Nanobody replacements at a bacterial YokE-like PH domain

The site on this bacterial YokE-like PH domain-containing protein posed a mixed chemical problem. A binder had to cover an aromatic side chain on a loop, lie across strands bearing small hydrophobic and polar residues, and meet a helix lined with amides and positive charges. The structures and binding effects described here were all inferred by computation, and none was observed in an experiment.

Target sequence: MNEQKLEKQRQNLVERGVLSPDEKLYGSSTINYTEKLVGRIETWNQGGVAIFTDRQVILTKGFSCEYIHIPYSCIKELGKCNQGFFPIGMVITYENRESGEIVTEKISLGKRKKWLQIISEKTGL

Starting nanobody: QVQLQESGGGLVQPGGSLRLSCIASGRTDGLFIQGWFRQVPGKERTFVSGIQIKGGIPYYVNSVKGRFTISRDRAKNTVYLQMNSLKPEDTAVYYCAAKDLEILKVYWGQGTQVTVSS

Folding the sequences together gives this model.
Amino acid sequence: MNEQKLEKQRQNLVERGVLSPDEKLYGSSTINYTEKLVGRIETWNQGGVAIFTDRQVILTKGFSCEYIHIPYSCIKELGKCNQGFFPIGMVITYENRESGEIVTEKISLGKRKKWLQIISEKTGL
Amino acid sequence: QVQLQESGGGLVQPGGSLRLSCIASGRTDGLFIQGWFRQVPGKERTFVSGIQIKGGIPYYVNSVKGRFTISRDRAKNTVYLQMNSLKPEDTAVYYCAAKDLEILKVYWGQGTQVTVSS
């Protein structure tokens, strides 16, 4: 994604209240949630977008306009996994700021190495 | 911009079937998911089914699972909802929806009425 498209995406996300006005957007990727990650298929687990910023990872599912905000300080574990035979999966364990609940998400995405490096650098994991 | 046009609604008996169609036009190369919502008067739109454009992975709300089938014709840029074993509680206006990856906007069709008479 070139710099102009990235800045347009950032501006749209700020306008929609998803990002802070001074938040830096590193990029976004389509993701798939595995149908077996939490033992059941739901409408919110079909597919979505991961958004990577200087402050957080944001996940959205399907058509939802509800965004799961995961500040880097809330990420407890970071890992790799396979989706079938393909080494494209990422496992993120984080603390939900509102509930205090520890949540693990298993997602598949493109450019996994890039995004793992960014999260690892931000979290020390 | 993306434009969505539904068709295929109508009146059907309980136990009957209908197939809804949704043609997407405009800047569709950025869409990552298409699907269907429905709305009963006085209530919010609710998710029915969706299909990821890459990979064709379908998703359903529990109340329609096993009765409804979503599919996509890539050549026609059209999404279908085959609705079988229809019940009176399936009566609603059905809206086609699509979500854009770049700006994360949801686009809506105008809706098509489905009535399951009791």
């Amino acid at each position: 994604m070139n710099e102009q498209k990235l800045e347009k995406q950032r501006q749209n996300l700020v306008e929609r209240g998803v990002l802070s006005p001074d938040e830096k957007l590193y990029g976004s990727s389509t993701i798939n949630y595995t149908e077996k990650l939490v033992g059941r298929i739901e409408t919110w687990n079909q597919g979505g977008v991961a958004i990577f910023t200087d402050r957080q990872v944001i996940l959205t599912k399907g058509f939802s306009c509800e965004y799961i905000h995961i500040p880097y300080s809330c990420i407890k574990e970071l890992g790799k996994c396979n989706q079938g035979f393909f080494p494209i999966g990422m496992v993120i364990t984080y603390e939900n700021r509102e509930s205090g609940e520890i949540v693990t998400e298993k997602i598949s995405l493109g450019k996994r190495k890039k995004w793992l490096q960014i999260i690892s650098e931000k979290t020390g994991l | 911009q993306v434009q969505l046009q539904e068709s295929g609604g109508g009146l059907v008996q309980p136990g009957g079937s209908l197939r809804l169609s949704c043609i997407a036009s405009g800047r569709t190369d950025g869409l990552f998911i298409q699907g269907w919502f429905r709305q009963v008067p006085g209530k919010e739109r609710t998710f029915v089914s969706g299909i990821q454009i890459k990979g064709g992975i379908p998703y359903y709300v529990n109340s329609v699972k096993g009765r409804f089938t979503i599919s996509r014709d890539r050549a026609k840029n059209t999404v279908y909802l085959q609705m079988n074993s229809l019940k009176p509680e399936d009566t609603a206006v059905y809206y086609c929806a699509a979500k854009d990856l770049e700006i994360l906007k949801v686009y809506w069709g105008q809706g098509t009425q489905v009535t399951v008479s009791s």

Residues are numbered sequentially along each chain, without an antibody numbering scheme. In the starting model, binder I33, F37, F47, A97, K99 and V106 surrounded target F63. Binder F32, L101 and L104 lay on the strands around target V49, binder Y59 met target N45 and Q46, and binder E102 and I103 reached the helix. Each trial made replacements in the parent sequence, meaning the best nanobody so far, and was judged against it.

1. Replacing I with E at position 33 and G with N at position 50 made the nanobody far less likely to bind, by the model. In the parent, I33 of CDR1 rested against target F63, and G50 of CDR2 just grazed that ring. The variant could not be placed reliably. A carboxylate and an amide were probably poor neighbors for a phenyl ring, although their effects were not separated.

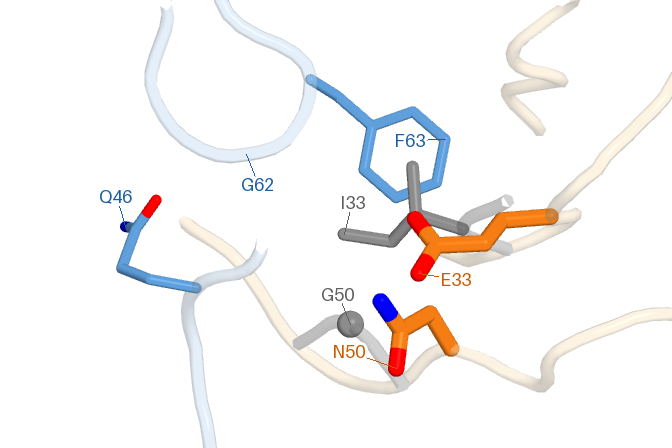
I to E at position 33 and G to N at position 50, with old side chains in gray, new ones in orange, and target Q46, G62 and F63 in blue. Each close-up shows one of several predicted models, with close polar atoms joined by dashes; the discussion ignores those that don't recur across predictions.

2. With I to K at position 33, Y to K at position 59 and A to I at position 97, the design was predicted to bind far worse. Binder I33 and A97 had flanked target F63, while Y59 had covered target N45 and Q46. No dependable pose emerged, so charge or crowding beside F63 and the loss of the tyrosine ring remained only possible explanations.

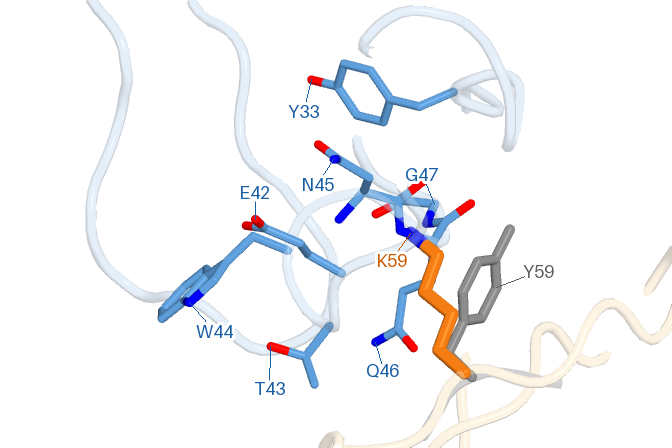
Y to K at position 59, with the variant laid onto the earlier pose near target W44, N45 and Q46.

3. G to I at position 50, on its own, left the nanobody far less likely to bind, by the model. The glycine had sat at the edge of target F63, and the variant had no trustworthy placement. I inferred that the lack of a side chain left room for the ring, which would also fit the result with asparagine in trial 1.

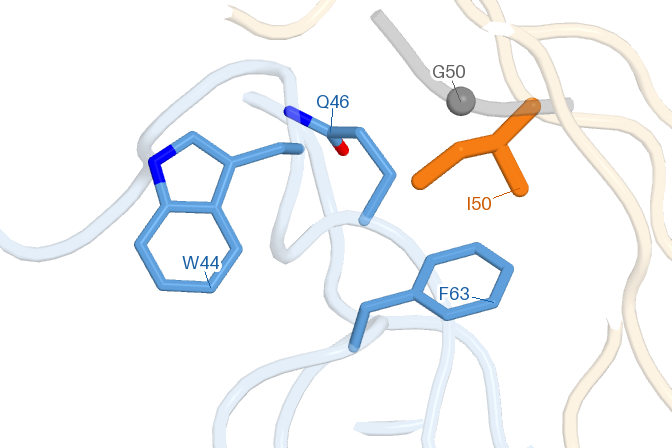
G to I at position 50, beside target W44, Q46 and F63.

4. The CDR1 pair of F to T at position 32 and G to K at position 35 was predicted to bind far worse. Binder F32 had spread over target T30, G48 and V49, and G35 had lightly touched target F63. The variant's binding mode was uncertain. Threonine may have covered too little of the strands, or lysine may have brought bulk and charge too near F63.

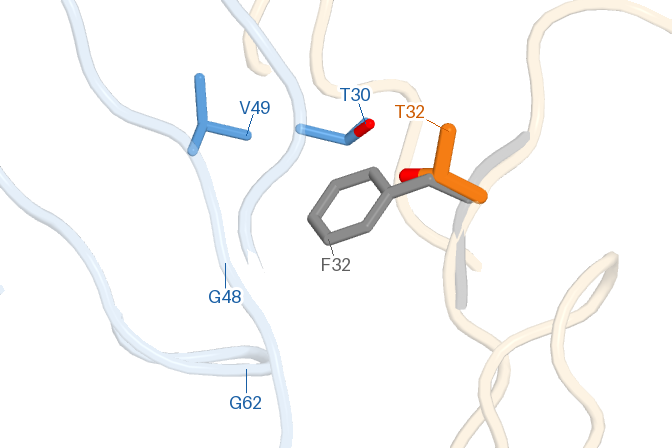
F to T at position 32, with the variant laid onto the earlier pose near target T30, G48 and V49.

5. After K to R at position 99, the design was predicted to bind better. Like lysine, this CDR3 arginine lay against target F63 and hydrogen-bonded to the backbone of target G62 and S64. Its broader guanidinium group also bonded to target Y67, a plausible source of the gain, and binder K105 came into contact with target R16. R99 entered the parent sequence.

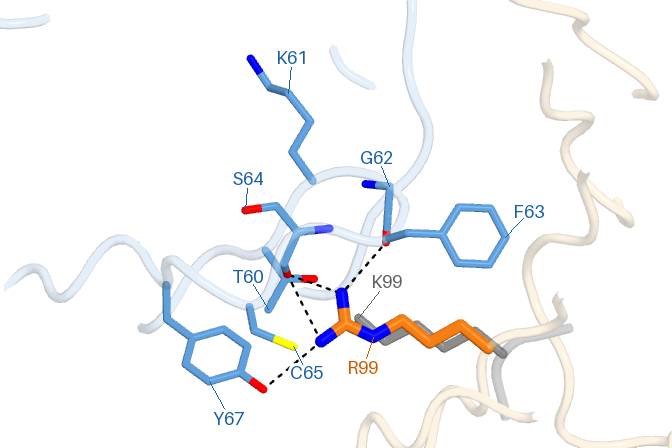
K to R at position 99, with target G62, F63, S64 and Y67.

6. L to F at position 101 together with I to T at position 103 made binding more likely, by the model. L101 had touched target S29, T30 and V49, and the larger, flat ring extended that coverage to S28. T103 gave up packing against target R16 but kept the backbone hydrogen bond to it and the contact with target N12. Binder Q52 also gained a hydrogen bond to target N45 and contact with Q46. Wider coverage of the strands may have helped, but neither replacement was tested alone. Both were carried forward.

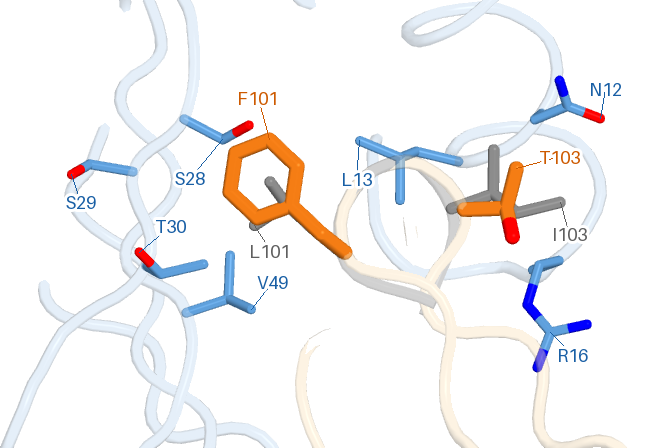
L to F at position 101 and I to T at position 103, with target N12, R16, S28, S29, T30 and V49.

7. Combining F to Q at position 32, Q to V at position 52 and E to I at position 102 gave a design predicted to bind far worse. All the new side chains only brushed the target. Gone were the packing of F32 on the strands, the hydrogen bonds from Q52 to target N32 and N45, and the links from E102 to the helix, a salt bridge with target K5 and a backbone hydrogen bond to Q9. Binder R99 also lost its bond to target Y67. The damage was too widespread to assign to one replacement.

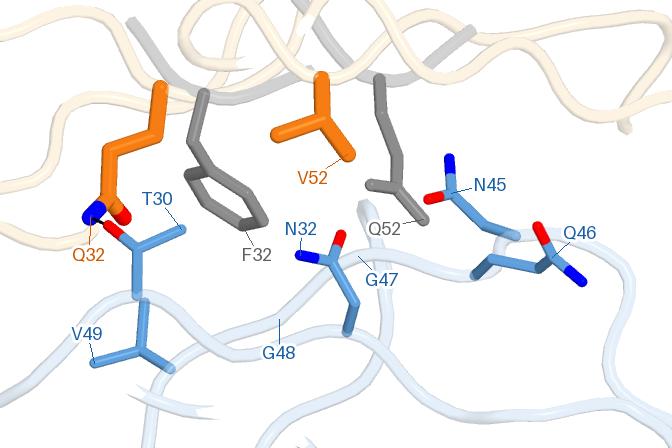
F to Q at position 32 and Q to V at position 52, with target T30, N32, N45 and V49.

8. P to R at position 58 and F to L at position 101 made the nanobody far less likely to bind, by the model. P58 had hardly touched target T43, and arginine found no lasting partner. Leucine kept target T30 and V49 but no longer reached S28 or S29, and binder Q52 let go of target N45 and Q46. This fitted a preference for the ring at 101, although removing proline could also have loosened CDR2.

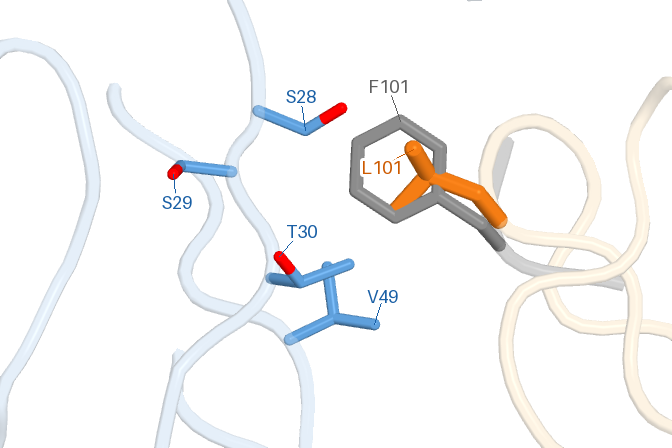
F to L at position 101, with target S28, S29, T30 and V49.

9. With P to T at position 58 and R to K at position 99, the variant was predicted to bind worse. T58 made no consistent contact, and K99 held the loop around target F63 but lacked the hydrogen bond to target Y67. Binder Q52 again lost target N45 and Q46, while binder R27 came near the like charge of target K8. Any of these changes could have contributed.

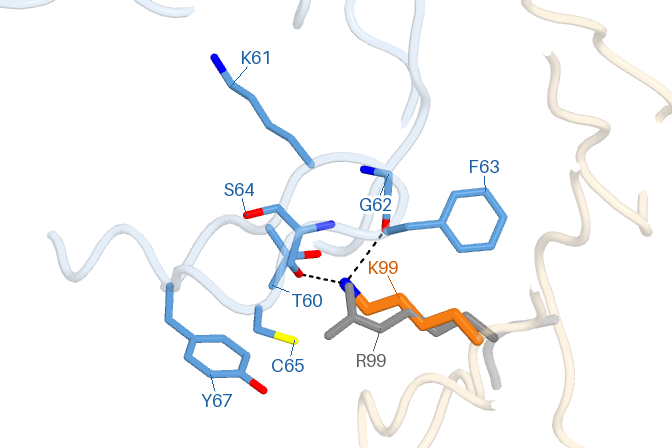
R to K at position 99, beside target G62, F63, S64 and Y67.

10. Y to L at position 59 and T to W at position 103 left binding far less likely, by the model. Leucine touched target N45 and Q46, where tyrosine had touched W44 and Q46. Tryptophan kept the contacts of threonine and added target K8, but binder Q52 lost its hydrogen bonds to target N45. These shifts did not readily explain so large a drop. Position 59 may have needed a ring, or 103 may have tolerated bulk poorly.

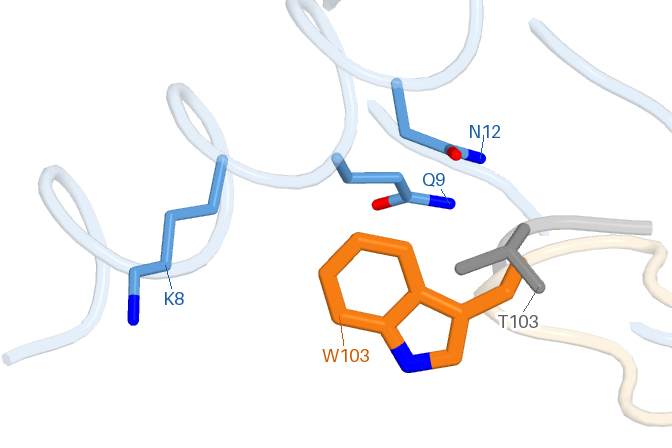
T to W at position 103, with target K8, Q9 and N12.

11. The replacements I to S at position 57 and V to A at position 106 produced a nanobody predicted to bind far worse. I57 had leaned on target N45 and V106 on target F63, and neither shorter side chain held a contact. Binder Q52 lost target N45 and Q46 as well. Binder F101 gained contacts with target M1 and Q9, but these apparently could not offset the lost packing.

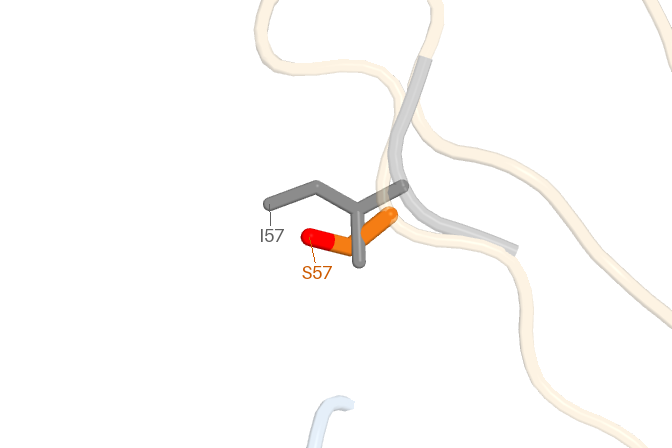
I to S at position 57, with the old binder laid onto the new pose and no target residue near enough to draw.

12. G to D at position 30 with E to V at position 102 made the design more likely to bind, by the model. The salt bridge with target K5 passed from E102 in CDR3 to D30 in CDR1, where glycine had made no regular contact. V102 lay against target K5 and K8, presumably along their aliphatic stems, and kept the backbone hydrogen bond to Q9. Binder F101 gained target M1 and Q9, and Q52 exchanged target N45 and Q46 for the backbone of target I31. Dividing charge pairing and packing between two residues seemed to suit the helix, and both replacements joined the parent sequence.

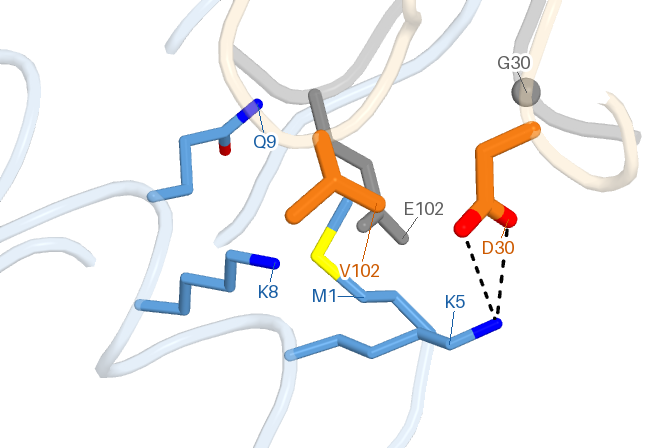
E to V at position 102 and G to D at position 30, with target M1, K5, K8 and Q9.

13. After R to L at position 99 and T to Y at position 103, the nanobody was predicted to bind worse. Leucine still touched target F63, but its side chain could not donate hydrogen bonds to the backbone of target G62 and S64. Y103 added contact with target K8, while binder V102 lost it. The missing loop bonds were a likely cause, though the bulky tyrosine may have shared the blame.

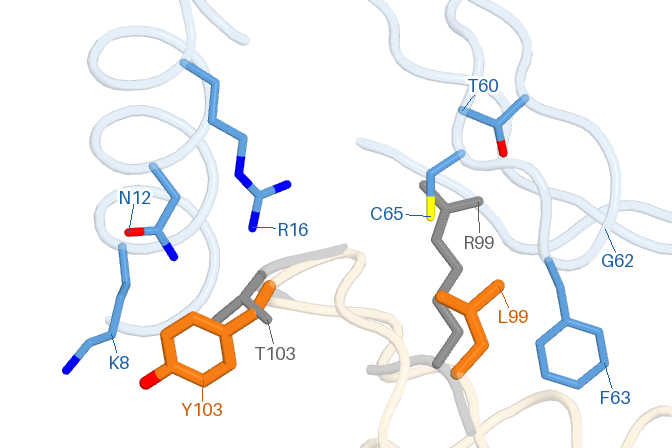
R to L at position 99 and T to Y at position 103, with target K8, N12, R16, G62 and F63.

14. I to L at position 33, G to D at position 55 and Y to F at position 59 together gave a design predicted to bind better. L33 preserved the packing against target G62 and F63. D55 hydrogen-bonded to target N32, where glycine had offered no stable contact, and F59 added target G47 to N45 and Q46. Binder V102 gained packing against target Q9, while T103 lost target N12. The new hydrogen bond and the wider contact of the ring could each have helped, and all three replacements were kept.

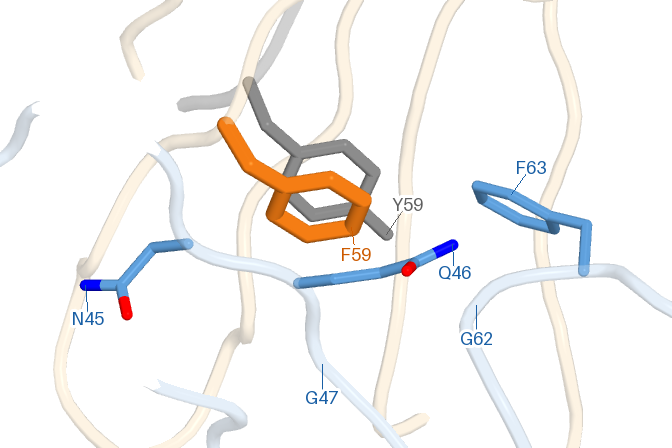
Y to F at position 59, with target N45, Q46 and G47.

15. R to K at position 99, alone, left the nanobody about as likely to bind, by the model. Both side chains lay against target F63 and bonded to the backbone of target G62 and S64. In this parent, arginine no longer bonded to target Y67, which may explain why its advantage from trial 5 had vanished. The parent sequence kept R99.

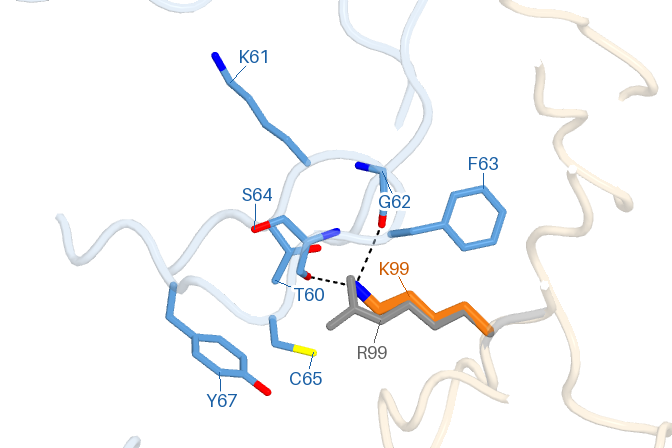
R to K at position 99, shown with target G62, F63, S64 and Y67.

16. With R to T at position 99, the design was predicted to bind worse. Threonine only skimmed target G62 and F63 and made none of the loop hydrogen bonds. Packing was also lost between binder V102 and target Q9, and between binder L104 and target Y67. Alongside the lysine and leucine results, this suggested that position 99 needed both length and a hydrogen-bond donor at its tip.

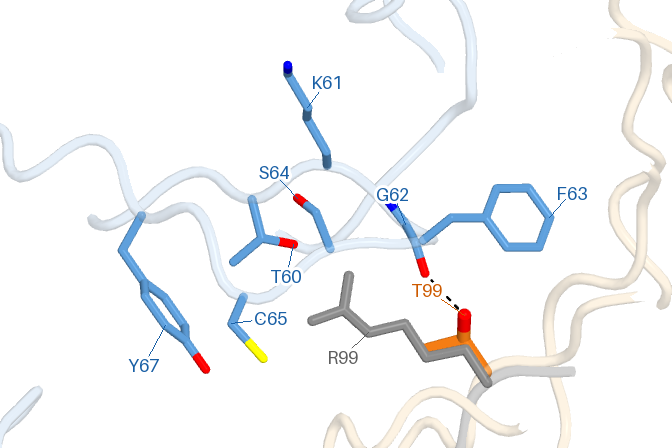
R to T at position 99, with target G62, F63, S64 and Y67.

The best design was the one from trial 14, which carried D30, L33, D55, F59, R99, F101, V102 and T103. It was predicted to bind far better than the starting nanobody, and its interface was modelled with confidence.

Final nanobody: QVQLQESGGGLVQPGGSLRLSCIASGRTDDLFLQGWFRQVPGKERTFVSGIQIKDGIPFYVNSVKGRFTISRDRAKNTVYLQMNSLKPEDTAVYYCAARDFVTLKVYWGQGTQVTVSS

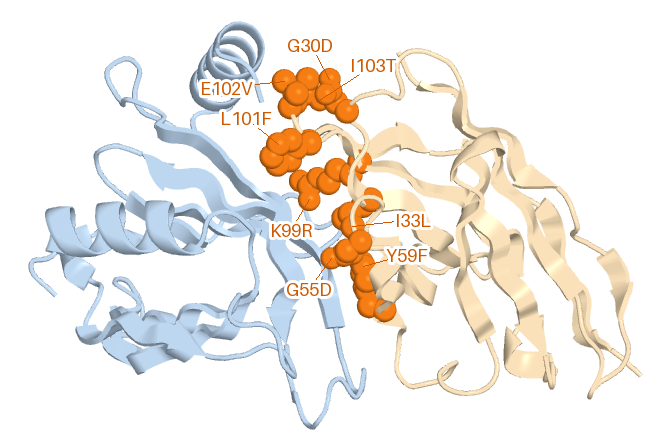
The whole final complex, with the target in pale blue, the binder in pale orange, and side chains that differ from the start as orange spheres.

The predictions favored a hydrophobic pocket for target F63, built from binder L33, F37, F47, A97 and V106, with glycine retained at 50 and 35. Beside it they favored a long, basic side chain at 99, arginine or in the final setting lysine, to bond with the backbone of the target loop. Across the strands, the preferred design had aromatic rings at binder 32, 59 and 101, with polar Q52 and D55 bonding to target N32. At the helix, it combined an acid at binder 30 for target K5 with compact V102 and T103.

The clearest things to avoid, by the model, were bulk at binder 50 and a short side chain at 99, since each was tested alone. Designs were also predicted to bind worse when they put charge at 33 or 35, shortened 57 and 106, removed P58 or the aromatic rings, or placed a large aromatic at 103, though those warnings rested on combined replacements.